Designing a nanobody against a Nocardioides anti-sigma factor

The target, an anti-sigma factor from Nocardioides or possibly one domain of it: MTTLDDRSPAATTTAQVRMSVPADSAFVYVLRSTAASMAARLDFTLDDIEDLRIAVGEAAALLVASATPGADLECTFAVTPGEVNVTLSTPSDVPLAVVTDSFAWQVLTTLTTSCTSTHDAGFAVVNLQVNSILPPEPQGTVA

The starting nanobody: DVQLQASGGGSVQAGGSLRLSCVASQNVLGGRAPGWYRQVPGSQRERVALIVGSKPFYAGSVEGRFTISRDNAKNSIYLQMNNLKPEDSAVYYCRADGFGIYWGQGTQVTVSS

Predicted complex (target, then binder):
Amino acid sequence: MTTLDDRSPAATTTAQVRMSVPADSAFVYVLRSTAASMAARLDFTLDDIEDLRIAVGEAAALLVASATPGADLECTFAVTPGEVNVTLSTPSDVPLAVVTDSFAWQVLTTLTTSCTSTHDAGFAVVNLQVNSILPPEPQGTVA
Amino acid sequence: DVQLQASGGGSVQAGGSLRLSCVASQNVLGGRAPGWYRQVPGSQRERVALIVGSKPFYAGSVEGRFTISRDNAKNSIYLQMNNLKPEDSAVYYCRADGFGIYWGQGTQVTVSS
């Protein structure tokens, strides 16, 4: 039973999927696949779906690299019309690897509308936001 | 099956130049994040240069010396490497990331003092 209800038509509807996987590179594909599946049910272009999938993979890999041994990676996908928010978190005693790997963060900032990272209360957290709002008219005809 | 073929490696004196090429058998290098990586034996592969959308990104150790470019008509990406240093010696791999991850077989670059 979720807190989301199809009887709330007048407000922006938010659907959430929450999942936990081992913080291990072998499971990153599950997060990438889930992200693509959720975006595919929205009005996201194939390019937007690809960008989100890549961004989720990059963020997950960064968190796996900093996770304490044996930890899980928690992921929440929150969707609203034209927008996907992904929050990834894992227990970590060290600063998020993105601080020490500017390359990965540059990729995330380029592929997403917004991305943030924090380290709070023993957890490394990354939040990604991708908007699929129609591009401005001149860019809507170019790949 | 998608194949990426990297070439252009070789031996060169410090200060020299090499140009690497990577040709894909299918249009996988026209995607969102193709790039070049390198690996020294006993170490993890490190990112060297990446094209995200149309914007190039470089590792700090190569910025100003290396230039990545893409030719979508030829399903190719390139890495122009100038002012090479011994620490640039590695096997260089091209990679495409889209609806799948594809790696080339690598090409050896050796820079002698």

The site is helical, with a largely charged patch (target R32, D47, E50, D51, R53, E58) and a more hydrophobic one (target F103, V107, T110, L111). Numbering runs sequentially along each chain, following no antibody scheme. Every structure and binding outcome here comes from computation, and none has been measured.

1. What does F57→L do in CDR2, where the binder's phenylalanine rests against target F103, Q106 and T110? Predicted binding is greatly improved, and the swap is kept. Leucine trades T110 for V107, which binder V52 now reaches too. The smaller side chain probably lets the loop settle into the hydrophobic patch.

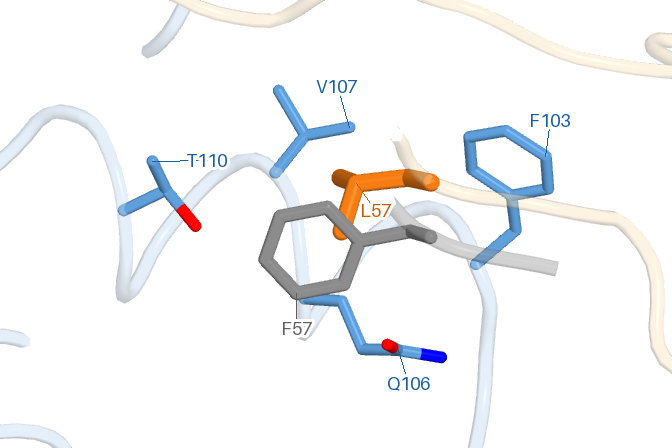
F57→L beside target F103, Q106, V107 and T110, with the old side chain gray, the new one orange and target residues blue. Each close-up shows one of several predicted models, with close polar atoms joined by dashes; the description keeps to bonds found in a majority of the models.

2. Binder R32, in CDR1, lies against target E50 and forms salt bridges with D47 and D51. What follows from R32→W? The swap is predicted to weaken binding severely. No reliable pose emerges, perhaps because a bulky, neutral ring cannot satisfy this acidic cluster.

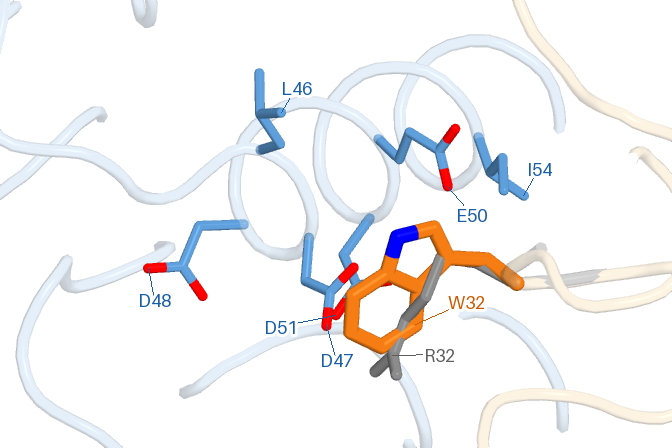
R32→W laid onto the earlier design's pose, near target D47, E50 and D51.

3. How do L50→Y and L57→Q fare together, when both CDR2 leucines touch target F103 and L57 also meets Q106 and V107? The modelled interaction gets much weaker. The binder shifts pose, with Y50 on F103 and Q57 on T110. Either swap could have disturbed the hydrophobic fit.

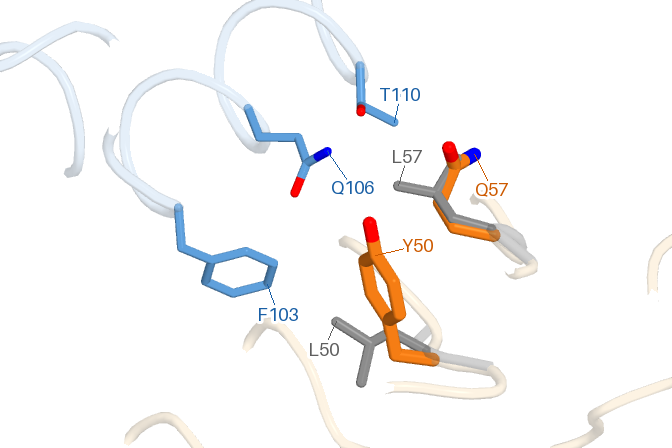
L57→Q and L50→Y near target F103, Q106 and T110, with the old binder laid onto the new pose.

4. And L57→V alone, shortening the side chain that meets target F103, Q106 and V107? It is expected to reduce affinity. Valine keeps F103 and Q106 but seems too short to reach V107.

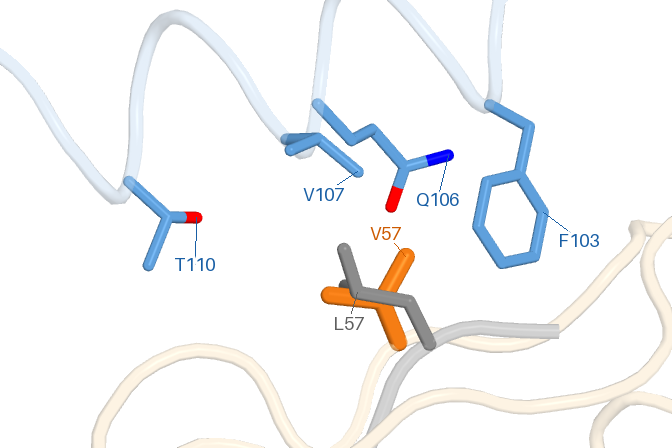
L57→V beside target F103, Q106 and V107.

5. Binder Y58 in CDR2 grazes target F103, while D97 in CDR3 pairs with target R32 and R53 and touches I54. What comes of Y58→R with D97→Y? Predicted binding is sharply reduced. R58 stays peripheral, and Y97 contacts target R32 and I54 and hydrogen-bonds to E58. Losing the aspartate's salt bridges may matter, but the swaps cannot be separated.

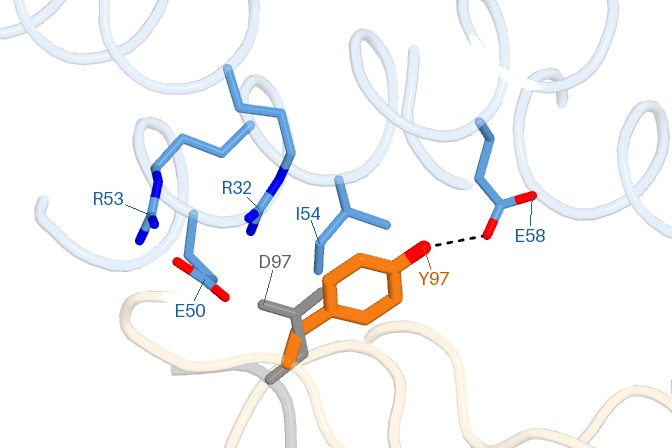
D97→Y among target R32, R53, I54 and E58.

6. What about A59→L, at a CDR2 contact with target F103, together with D97→I, at the partner of target R32 and R53? The pair is predicted to weaken binding greatly. L59 only skims F103, and I97 retains just I54. Poorer packing, lost charge pairing or both could be responsible.

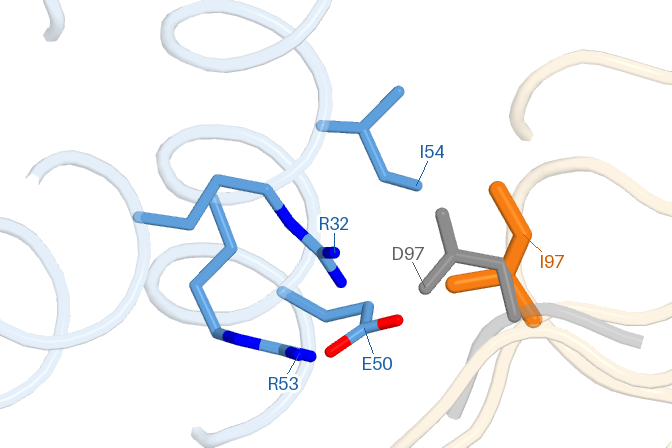
D97→I near target R32, R53 and I54.

7. In CDR1, binder G31 brushes target E50, and binder R32 engages D47, E50 and D51. Where do G31→L and R32→K lead? The modelled interaction becomes far weaker. L31 finds no lasting partner, and K32 keeps D47 and E50 but loses D51. Lysine may span the acids less well, though replacing a flexible glycine could also hurt.

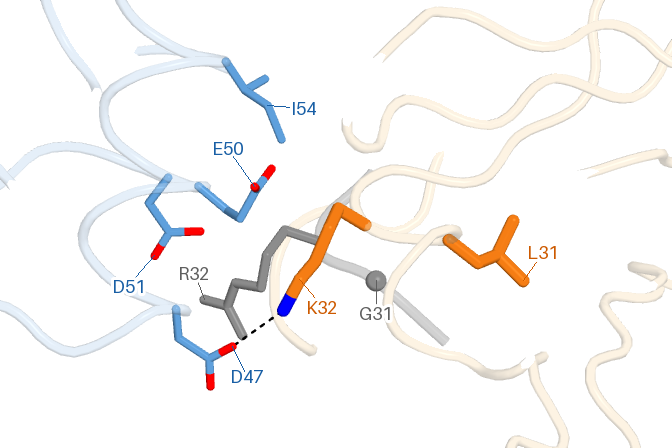
R32→K and G31→L near target D47, E50 and D51.

8. Binder G53 in CDR2 has no consistent contact with the target, so what does G53→K change? It is expected to enhance affinity, and it joins L57 in the best design so far. Lysine forms a salt bridge with target D51 and lies against L111, while binder A33 gains I54. A charged tip on a long carbon stem seems to suit this border between the patches.

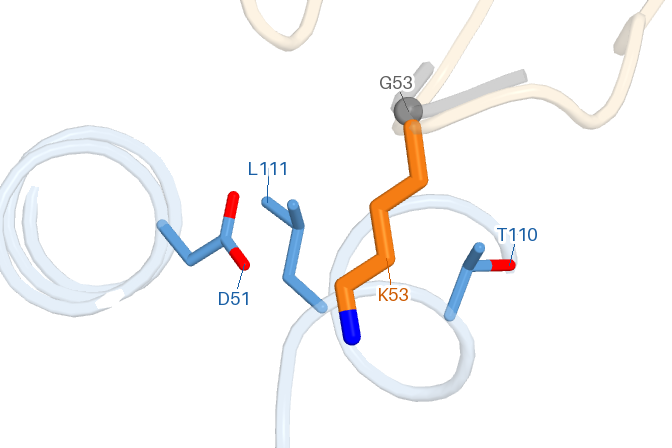
G53→K beside target D51, T110 and L111.

9. Now take R32→K with A59→Y, replacing the binder's partner for target D47, E50 and D51 and a small contact with F103. What happens? Predicted binding is heavily reduced. Y59 still meets F103, but K32 touches only E50 and forms no salt bridge. Suspicion falls on lysine again, although it has not been tested alone.

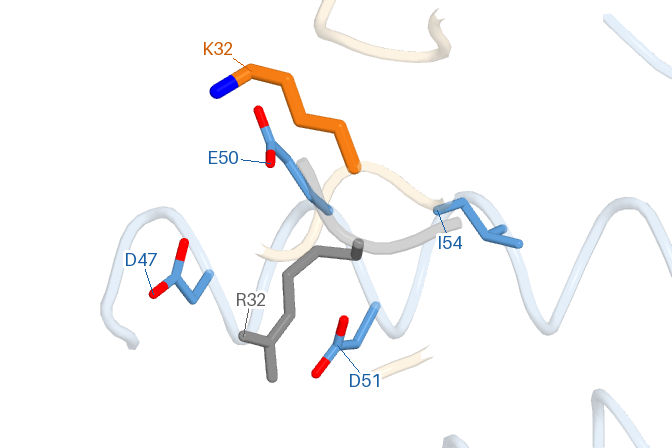
R32→K near target D47, E50 and D51.

10. Binder V52 in CDR2 nestles against target V107, T110 and L111. Does V52→I make a difference? Predicted binding is essentially unchanged, so valine stays. Isoleucine meets the same residues, suggesting that the extra carbon fits but adds little.

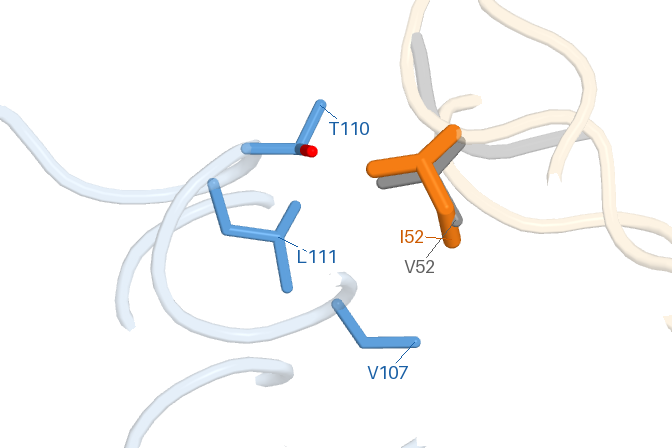
V52→I against target V107, T110 and L111.

11. What is the effect of K53→N, where the binder's lysine pairs with target D51 and leans on L111? The modelled interaction gets weaker. Asparagine makes only glancing contact with D51, T110 and L111, probably lacking both the charge and the reach.

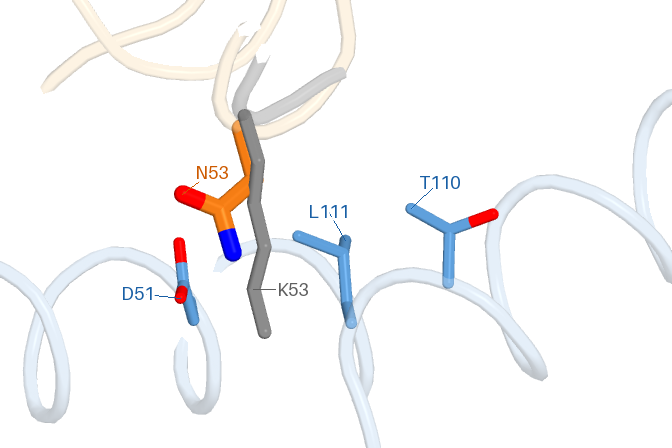
K53→N near target D51, T110 and L111.

12. Binder R32 holds target D47 and D51 through salt bridges and E50 through a backbone hydrogen bond. How does R32→Y compare? It is expected to reduce affinity substantially. Tyrosine hydrogen-bonds to D47 and touches E50, but D51 is lost. A hydroxyl appears to be a poor substitute for arginine's broad, charged tip.

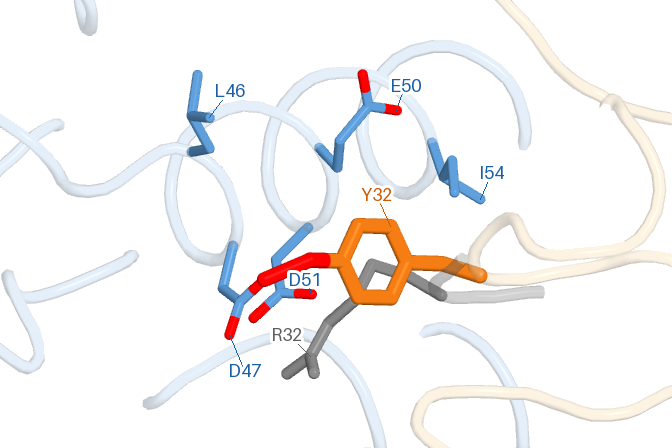
R32→Y beside target D47, E50 and D51.

13. What does K53→F bring to the binder position that touches target D51 and L111? It is predicted to weaken binding drastically. The complex cannot be modelled with confidence, so any explanation is tentative, but a rigid, uncharged ring may fit badly beside D51.

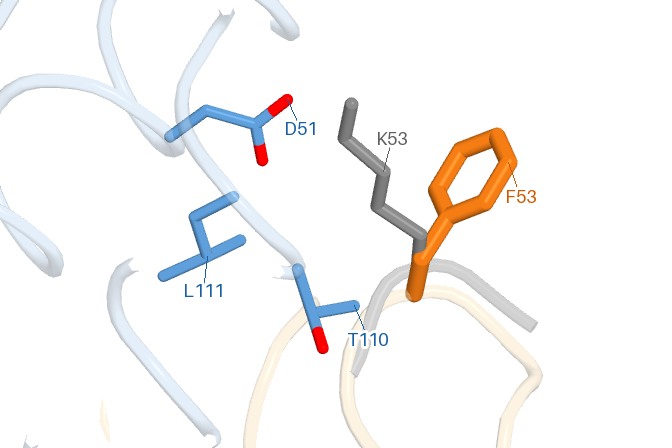
K53→F near target D51, T110 and L111.

14. How does L57→S play out against the leucine's neighbours, target F103, Q106 and V107? Predicted binding is much reduced. Serine keeps F103 and hydrogen-bonds to Q106 but misses V107. The polar bond apparently cannot repay the lost hydrophobic surface.

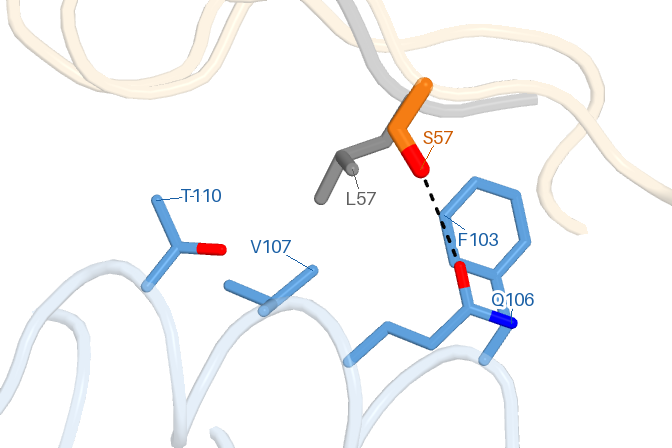
L57→S beside target F103, Q106 and V107.

15. Binder P34 in CDR1 has no regular target partner, and F99 in CDR3 rests on target L46. What do P34→V and F99→G do together? The modelled interaction gets stronger, and both are carried forward. V34 remains out of contact, and G99 lightly brushes target R32, E50 and R53. Binder R95 gains a salt bridge with target E58, though binder D97 also nears that acid. The loops may have resettled, but neither swap can be credited alone.

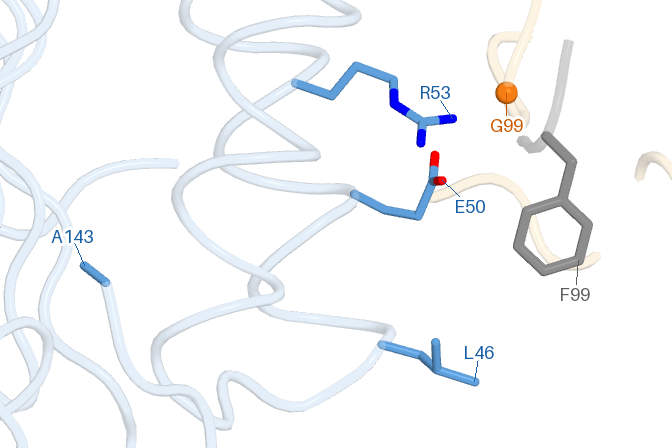
F99→G near target L46, E50 and R53.

16. Binder D97 now pairs with target R32, touches I54 and sits near the like charge of E58. What does D97→W do? Predicted binding is about the same, and aspartate stays. Tryptophan keeps I54, and binder G99 gains a backbone hydrogen bond to target R32. That bond and relief from repulsion may offset the lost salt bridge, so aspartate looks dispensable in this setting.

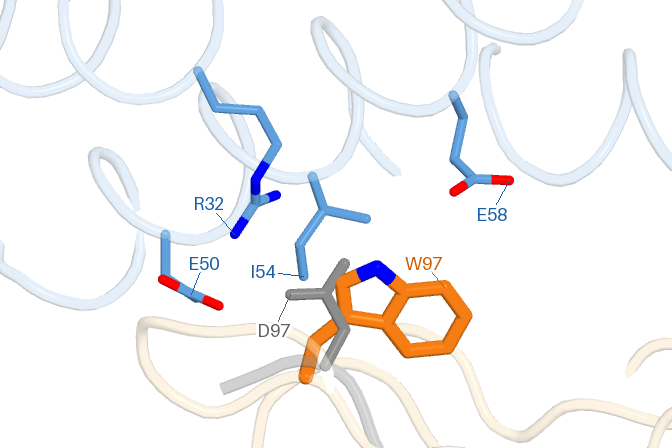
D97→W among target R32, E50, I54 and E58.

17. What results from L57→Y, putting a phenol ring where leucine meets target F103, Q106 and V107? The swap is predicted to weaken binding. Tyrosine keeps F103 and Q106 and hydrogen-bonds to T110, but like phenylalanine it misses V107, which may be the cost. Binder R95 also loses target E58.

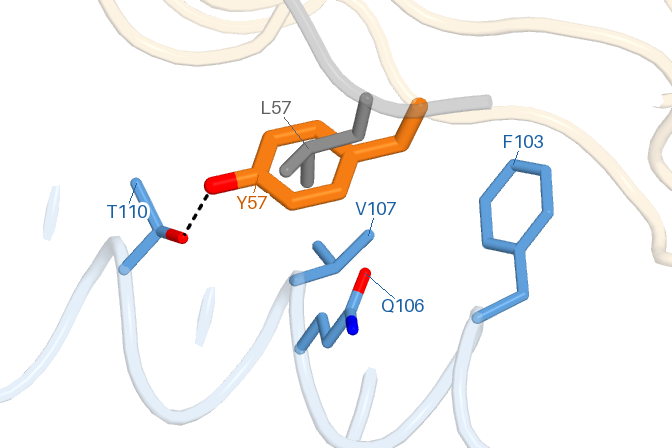
L57→Y beside target F103, Q106, V107 and T110.

18. And L50→Y by itself, at the binder leucine touching target F103? It is expected to reduce affinity. Tyrosine still meets F103, but the salt bridge from binder R95 to target E58 disappears, suggesting that the larger ring disturbs its surroundings.

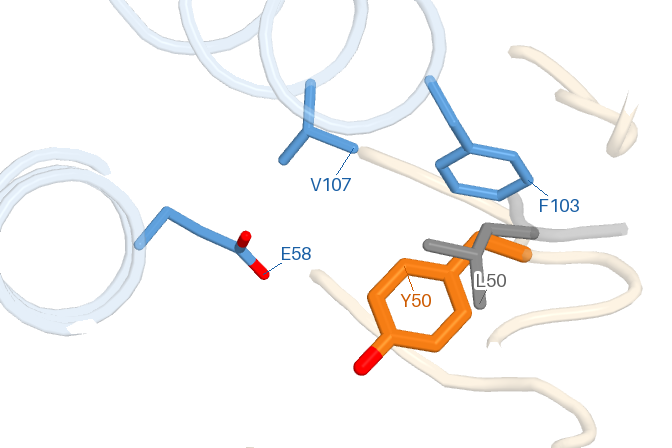
L50→Y near target E58, F103 and V107.

The best design overall comes from step 15 and carries P34→V, G53→K, F57→L and F99→G. Its interface is modelled with confidence, and its predicted binding is far stronger than the starting nanobody's.

Its sequence: DVQLQASGGGSVQAGGSLRLSCVASQNVLGGRAVGWYRQVPGSQRERVALIVKSKPLYAGSVEGRFTISRDNAKNSIYLQMNNLKPEDSAVYYCRADGGGIYWGQGTQVTVSS

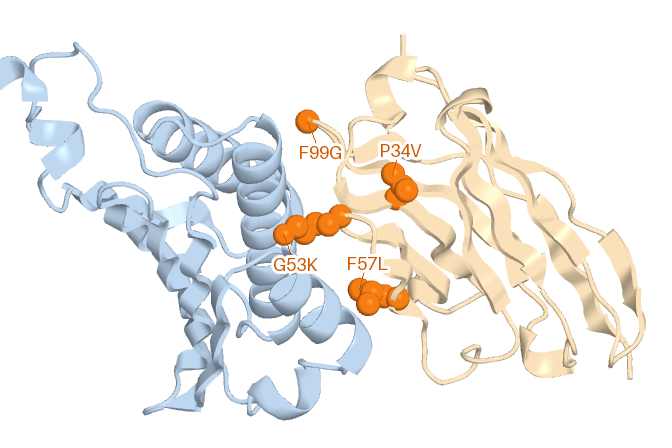
The final complex, with the target pale blue, the binder pale orange and side chains that differ from the start as orange spheres.

So what does this target want? At its acidic cluster, the predictions favor arginine at binder 32, bridging target D47 and D51, and lysine at binder 53, reaching D51 and L111. On the hydrophobic patch they favor aliphatic side chains: leucine at binder 57 to reach target V107, leucine at 50 against F103, and valine or isoleucine at 52. Binder R47 in the framework and R95 both pair with target E58, though neither was varied. V34 and G99 are favored as a pair, and with them position 97 accepts aspartate or tryptophan.

The predictions argue against aromatic rings at binder 32, 50, 53 and 57, and against short side chains at 53 and 57. Lysine at 32 and larger residues at 59 also look risky, although they were tried only alongside other swaps.